Sequence changes in a minibinder against a zinc finger SWIM domain protein

The target is a zinc finger SWIM domain protein from Candidatus Parvarchaeota.

Target sequence: MEIKILEDKDLKKDEKLYIKGIRLTNSVKIDYKTQKHVSFLVQGDNELHNVMYFDEKPQDKKWQCDCKWYTLQDKLCSHIIAVNLAVKNGKLKID

Starting binder sequence: GREIDVRSFKIEVDKDAIIEHPEHVKRHLERAKRRLERDPKDIFLELFGELPKNITAEVIGESEELDENGTNAIIYFTIRFTIN

Predicted complex (target, then binder):
């Protein structure tokens, strides 16, 4: 499956979150995957978070996170940004 | 004290992942559940706009629904907040 990363304009919309995402990107690992889904681990301040990619969903729904920022406010979080940067930079072996 | 039950926390997982990677999904969901119980003030503030001095949270229920297409499981947690 080809992972559809978010556009730079969306990743950089909130500069503070983008900078946080850069700091987290080296912690990104694959947790589990299926034919159409990948779940990643990202190290937050006190704990690991899962970021999920759903290949079958529309582009605005493909990325989700289990953190309170995303789950309560439905907003892009630094964890999703970190994963997108890790994929973009070729740091992960997804197959 | 006051008790409030909230069923609004959800995590969506691929139904195939539950079958293919049951221990990974289990750890994912347990971590999320424990986070909800660990940080009750922050979560309550986000939901209700209040910052109570004394609050605890307990996950009292967990239920699964399928999405419209039957592809993903939507896991809902029910949290009981206790405010003193």
């Amino acid at each position: 499956m080809e992972i559809k990363i978010l556009e730079d304009k969306d990743l950089k919309k909130d500069e503070k979150l983008y900078i946080k995402g850069i700091r987290l990107t080296n912690s990104v690992k694959i947790d589990y995957k299926t034919q159409k889904h990948v779940s990643f681990l990202v190290q937050g301040d006190n704990e690991l978070h899962n970021v999920m990619y759903f290949d079958e969903k529309p582009q605005d729904k493909k990325w989700q996170c289990d953190c309170k920022w995303y789950t309560l406010q439905d907003k892009l979080c630094s964890h999703i940004i970190a994963v997108n940067l890790a994929v973009k930079n070729g740091k992960l072996k997804i197959d | 004290g006051r008790e409030i039950d909230v069923r609004s926390f959800k995590i969506e997982v691929d139904k195939d992942a539950i079958i293919e990677h049951p221990e990974h999904v289990k750890r994912h969901l347990e971590r999320a559940k424990r986070r909800l119980e660990r940080d009750p003030k922050d979560i309550f503030l986000e939901l209700f706009g209040e910052l109570p001095k004394n609050i605890t949270a307990e996950v009292i229920g967990e239920s699964e629904e399928l999405d419209e297409n039957g592809t993903n499981a939507i896991i809902y947690f029910t949290i009981r907040f206790t405010i003193n």

All structures and binding effects described here are predicted by computation rather than measured.

Step 1. Introduced into the starting binder, Arg35Tyr and Glu46Met improve predicted binding. In helix 2, Arg35 forms salt bridges with target Glu47 and Asp66; Tyr35 gives these up, lies against Glu47, His49, Cys67 and Lys68, and hydrogen-bonds to the Lys68 backbone. In helix 3, Met46 trades a hydrogen bond to target Gln73 for broader packing against Lys68, Trp69, Leu72 and Gln73. Added burial at either site may outweigh the lost polar contacts. This design becomes the parent, on which further changes are made.

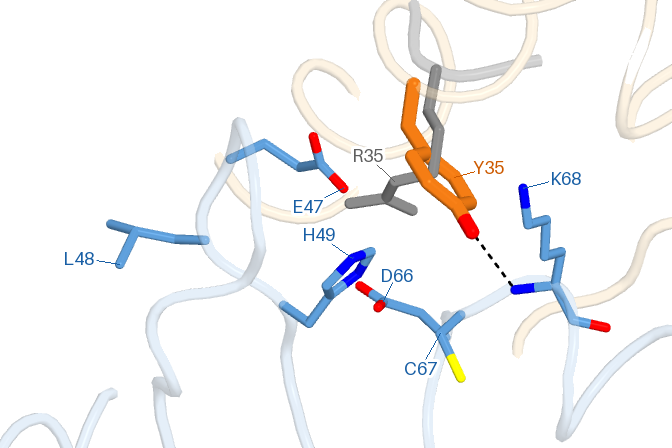
Arg35Tyr, with the old side chain gray, the new one orange, and target residues including Glu47, His49, Asp66 and Lys68 blue. In every panel, a dashed line is a polar contact in that particular model; the text follows the consensus of the predictions, so the two can differ.

Step 2. With Lys10Arg, Arg31His and Thr71Ile, predicted binding deteriorates relative to the parent. Binder Arg31 pairs with target Asp31 and hydrogen-bonds to Asn50, whereas the shorter histidine retains only the contact with Leu48. Binder position 10 stays peripheral, and Ile71 gains packing against target Glu56, so the lost reach of Arg31 is the likeliest cause. The parent is retained.

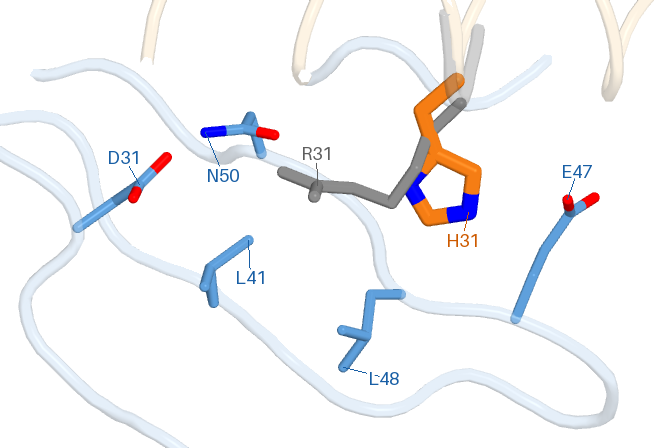
Arg31His beside target Asp31, Leu48 and Asn50.

Step 3. The computed outcome for Arg38Pro and Asn72Ser is a large loss against the parent. Pro38 removes a salt bridge to target Glu47 and may distort helix 2. In strand 4, Asn72 hydrogen-bonds to target His37 and Glu56 and rests on Phe54, while the smaller serine only grazes the surface. Neither change is kept.

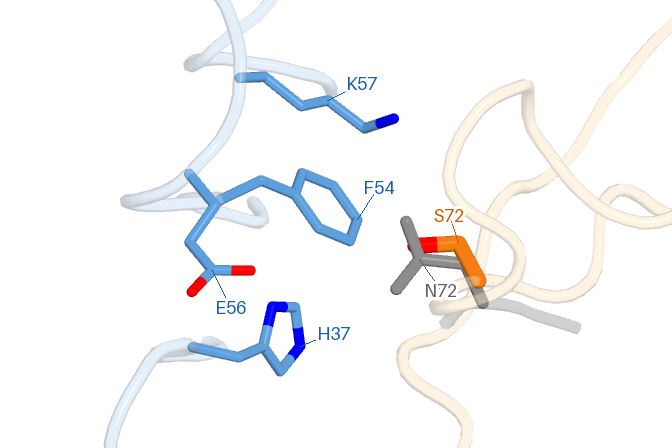
Asn72Ser with target His37, Phe54, Glu56 and Lys57.

Step 4. A binder carrying Arg31Asn and Tyr35Phe is predicted to be looser than the parent. Asn31 falls short of target Asp31 and Asn50. Phe35 stays against target Glu47 and His49 but, lacking the hydroxyl, cannot bond to the Lys68 backbone. Binder Arg27 takes over the pairing with target Asp31, apparently without making up the difference. Both changes are dropped.

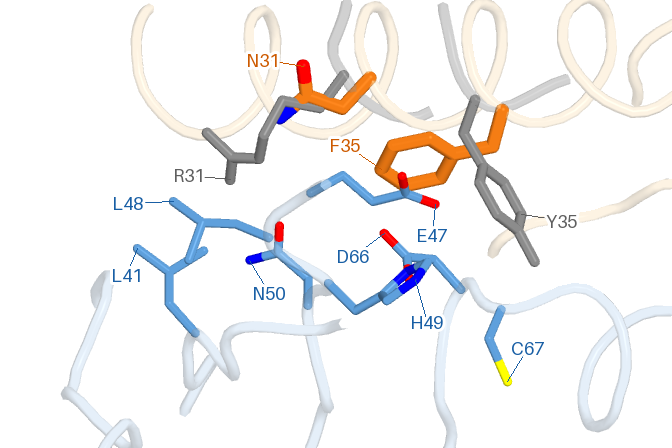
Tyr35Phe and Arg31Asn near target Glu47, Leu48, His49 and Asn50.

Step 5. Arg31Leu with Tyr35Phe seems to hurt modelled binding severely. Leu31 preserves packing against target Leu48, and Phe35 against Glu47, His49 and Lys68, but neither side chain can make its predecessor's polar bonds. Nonpolar contact alone therefore appears insufficient along this face of helix 2. The parent stands.

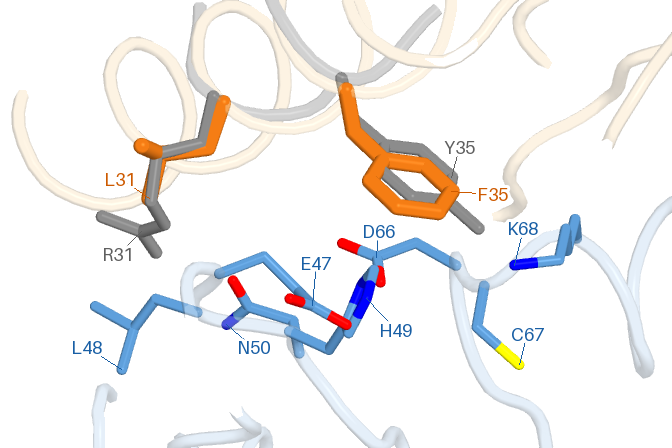
Tyr35Phe and Arg31Leu near target Leu48, His49, Asn50 and Lys68.

Step 6. After His28Tyr, Tyr35Phe and Arg38Tyr, the binder is expected to hold the target far more loosely than the parent does. Each change removes a polar link from helix 2 to the target: the hydrogen bond to Asp66, the bond to the Lys68 backbone and the salt bridge to Glu47, respectively. The rings at 28 and 35 still pack, while Tyr38 finds no lasting partner. Their costs cannot be separated, and all are discarded.

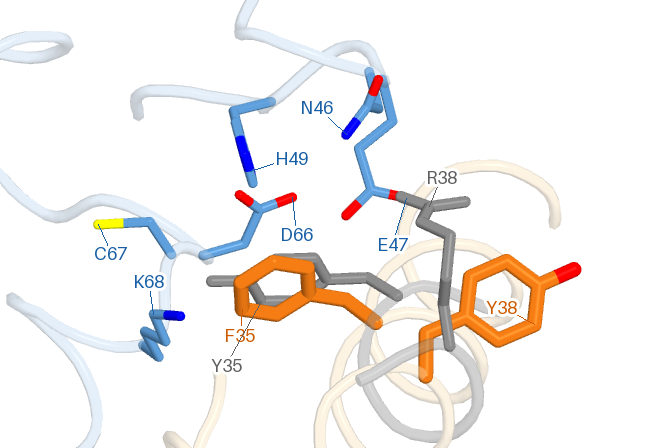
Tyr35Phe and Arg38Tyr with target Asn46, Glu47, His49 and Lys68.

Step 7. Introduced into the parent, His24Phe and Leu47Tyr greatly impair predicted binding. The binder adopts a different pose. His24 lies against target Asp31 and Tyr32 and bonds to the Asp31 backbone; Phe24 cannot make that bond and sits by target Asn50 and Met52 instead. The bulkier Tyr47 loses leucine's contact with target Leu72. Either change could drive the rearrangement, and neither is retained.

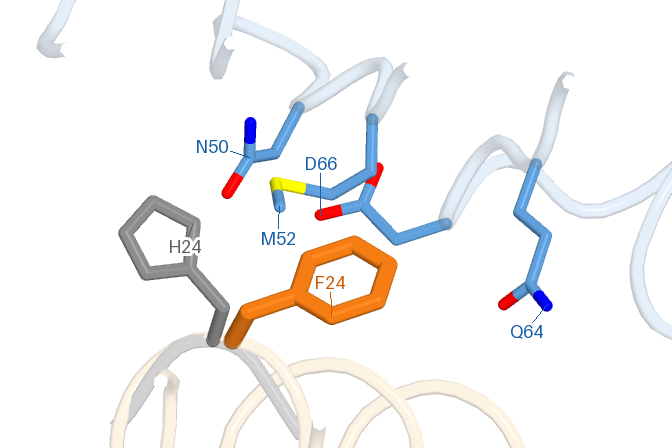
His24Phe near target Asn50 and Met52, with the old binder laid onto the new pose.

Step 8. With Asp14Leu and Glu20Ala, predicted binding remains essentially unchanged. Leu14 exchanges hydrogen bonds to target Thr34 and His37 for packing against Lys36 and His37, plausibly an even trade. Binder position 20 only skims the target with either side chain. The parent is kept.

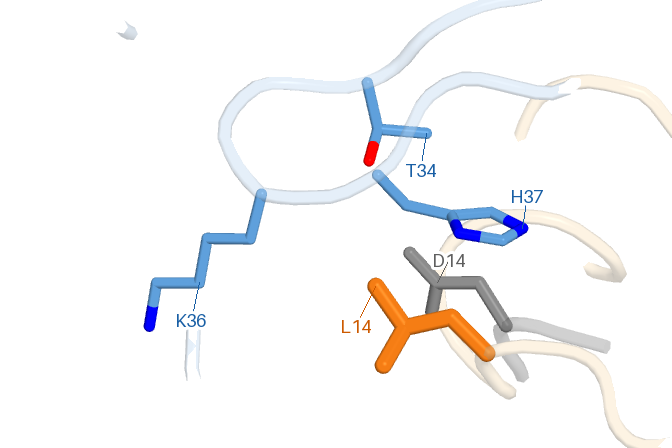
Asp14Leu beside target Thr34, Lys36 and His37.

Step 9. The computed outcome for Glu20Gln and Asp42Gln is about level with the parent. Gln20 remains at the margin, near target Lys33 and Thr34. Gln42 replaces a salt bridge to target Lys68 with packing against the same residue, suggesting that this charge is dispensable. Neither change is adopted.

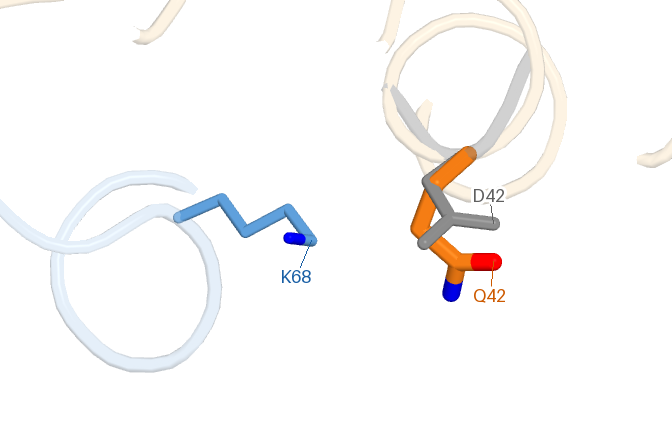
Asp42Gln beside target Lys68.

Step 10. A binder carrying Glu20Asn and Arg31Ser is predicted to be much looser than the parent. Ser31 loses the bonds to target Asp31 and Asn50 and scarcely reaches Leu48, while Asn20 gives up only marginal contact. Because position 20 tolerates other replacements in steps 8 and 9, shortening Arg31 is the more probable cause. Both changes are rejected.

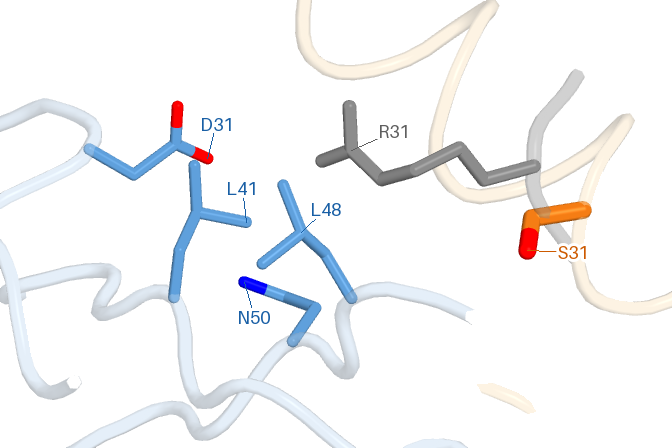
Arg31Ser with target Asp31, Leu41, Leu48 and Asn50.

Step 11. Together, Phe9Tyr, Asp14Pro and His21Phe seem to help modelled binding. In strand 2, Tyr9 keeps the ring against target Thr71 and Leu72 and adds hydrogen bonds to the backbone of Asp66, Cys67 and Lys68. Pro14 trades aspartate's hydrogen bonds for packing against target His37, Met52 and Phe54. Phe21 loses a bond to the target Lys33 backbone but covers Tyr32 and Thr34. The new hydroxyl and the added nonpolar contact may both contribute. This design becomes the parent.

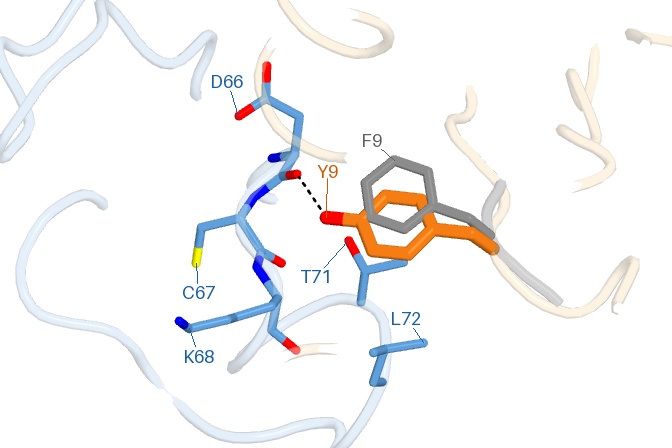
Phe9Tyr with target Asp66, Cys67, Lys68, Thr71 and Leu72.

Step 12. After Ile11Val, Glu12Val and Asp16Glu, the binder is expected to hold about as tightly as the parent. Val11 largely withdraws from target Asp66, and Glu16 stays against target Thr34. Val12 still meets target Phe54 but loses the bonds to Lys57 and Gln64. A new salt bridge from binder Asp67 to target Lys57 may compensate. The parent is unchanged.

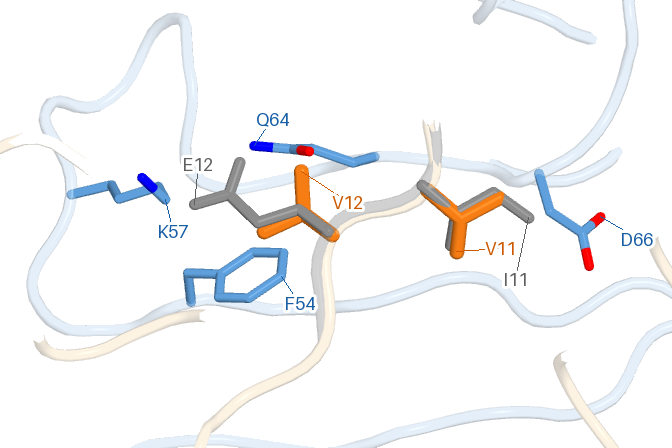
Glu12Val and Ile11Val near target Phe54, Lys57, Gln64 and Asp66.

Step 13. Introduced into the parent, His24Tyr, Val25Arg and Leu47Lys strongly impair predicted binding. Tyr24 touches target Tyr32 but loses the bond to the Asp31 backbone. Neither Arg25 nor Lys47 settles against the target, perhaps because charges suit the surfaces at its Tyr32 and Leu72 poorly. Binder Tyr9 also loses its bonds to target Cys67 and Lys68. The changes are discarded.

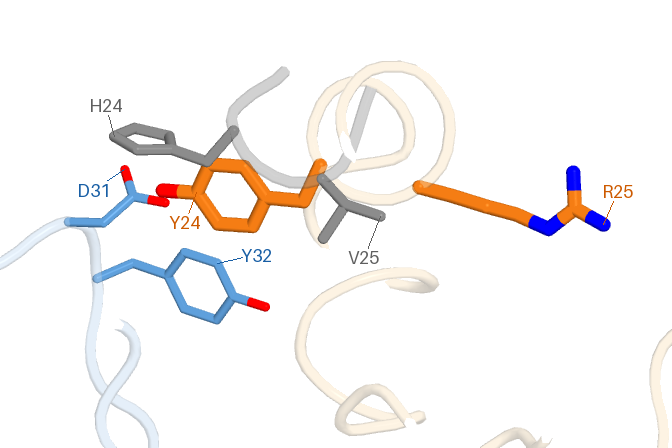
His24Tyr and Val25Arg beside target Asp31 and Tyr32.

Step 14. With Tyr9Lys, Ile43Met and Asp67Glu, predicted binding deteriorates. Lys9 lies along target Thr71 to Asp74 and forms a backbone-to-backbone bond with Thr71, but tyrosine's bonds to Asp66, Cys67 and Lys68 disappear. Met43 preserves packing against target Lys68 and Leu72, and Glu67 loses only a glancing contact with target Lys57, which points to position 9 as the likely cause. The parent is retained.

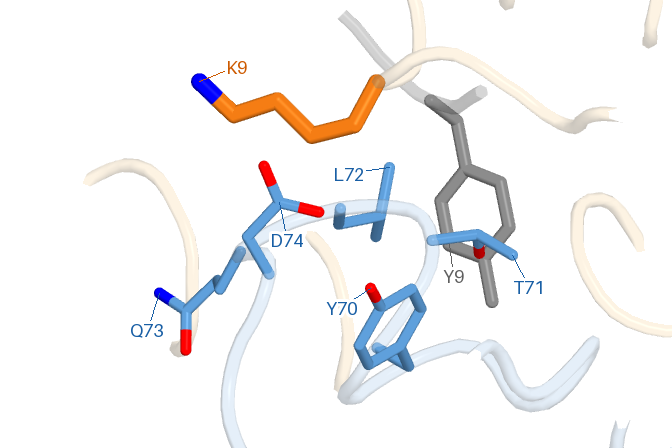
Tyr9Lys along target Tyr70 to Asp74, with the old binder laid onto the new pose.

Step 15. The computed outcome for Arg38Glu, Ile43Arg and Met46Gln is a large loss. The reversed charge at position 38 pairs with target Lys68 instead of Glu47. Arg43 loses contact with target Lys68 and Leu72, and Gln46 replaces methionine's broad packing with a bond to the Leu72 backbone. The pose shifts, and binder Tyr9 loses its hydrogen bonds. Helix 3 probably needs its nonpolar face, although the charge reversal may share responsibility. None of the changes is kept.

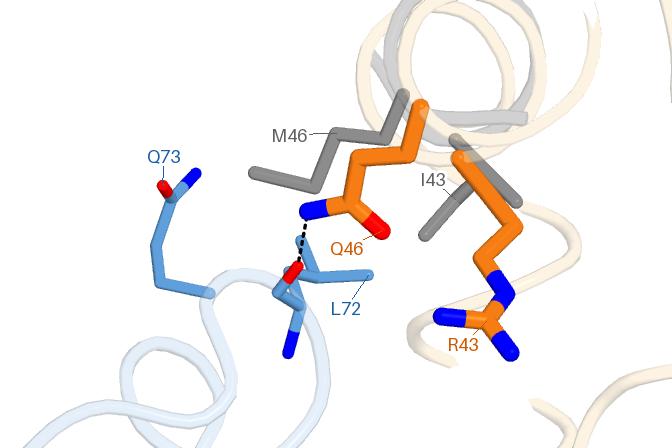
Met46Gln and Ile43Arg near target Leu72 and Gln73, with the old binder laid onto the new pose.

Step 16. A binder carrying Glu12Asp and Asn72Arg is predicted to be far looser than the parent. Asp12 keeps glutamate's target partners, Phe54, Lys57 and Gln64. Arg72 forms a salt bridge with target Glu56 but leaves Phe54 and brings positive charge close to Lys57. That repulsion may contribute, as may the loss of the bonds from binder Tyr9 to target Cys67 and Lys68. The parent stands.

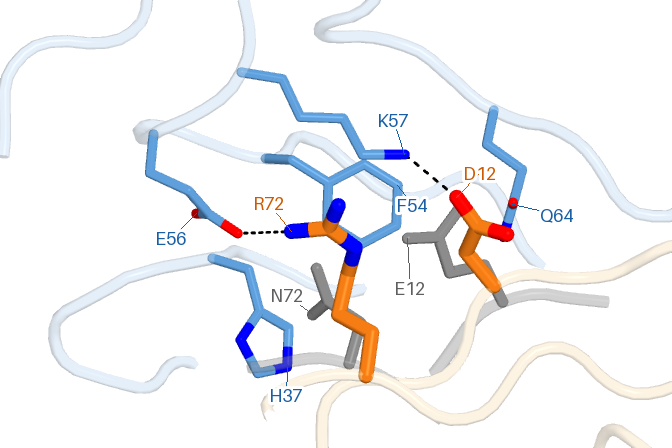
Glu12Asp and Asn72Arg with target Phe54, Glu56, Lys57 and Gln64.

The best design is that of step 11, carrying Phe9Tyr, Asp14Pro, His21Phe, Arg35Tyr and Glu46Met. Its interface is modelled with confidence, and it is predicted to bind far better than the starting binder.

Final binder sequence: GREIDVRSYKIEVPKDAIIEFPEHVKRHLERAKRYLERDPKDIFLMLFGELPKNITAEVIGESEELDENGTNAIIYFTIRFTIN

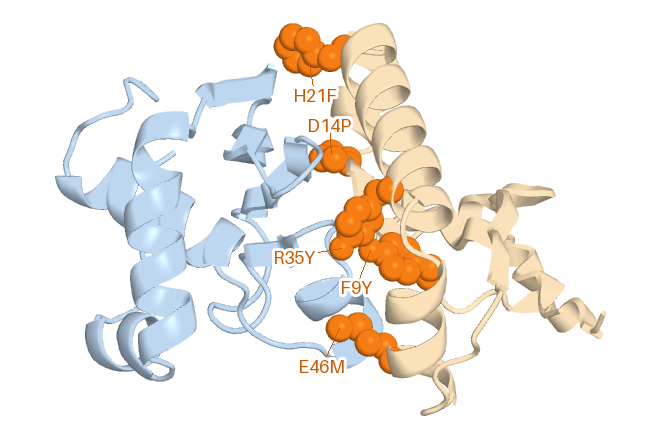
The final complex, with the target pale blue, the binder pale orange and side chains that differ from the start as orange spheres.

The predictions favor tyrosines at binder positions 9 and 35, whose rings pack while their hydroxyls can reach the target backbone between Asp66 and Lys68. They also favor nonpolar Ile43, Met46 and Leu47 around target Leu72, with Pro14 against target Met52 and Phe54 and Phe21 against target Tyr32. The preferred polar links join binder His24 to the target Asp31 backbone, His28 to target Asp66, Arg31 to target Asn50, Arg38 to target Glu47 and a neutral Asn72 to target Glu56. Binder positions 11, 12, 16, 20 and 42 appear more permissive.

Because every step combines changes, these individual preferences remain inferences. The predictions argue against shortening Arg31, removing either tyrosine's hydroxyl, placing larger rings at 24, adding charge to the nonpolar face of helix 3, putting proline in helix 2, or bringing positive charge beside target Lys57.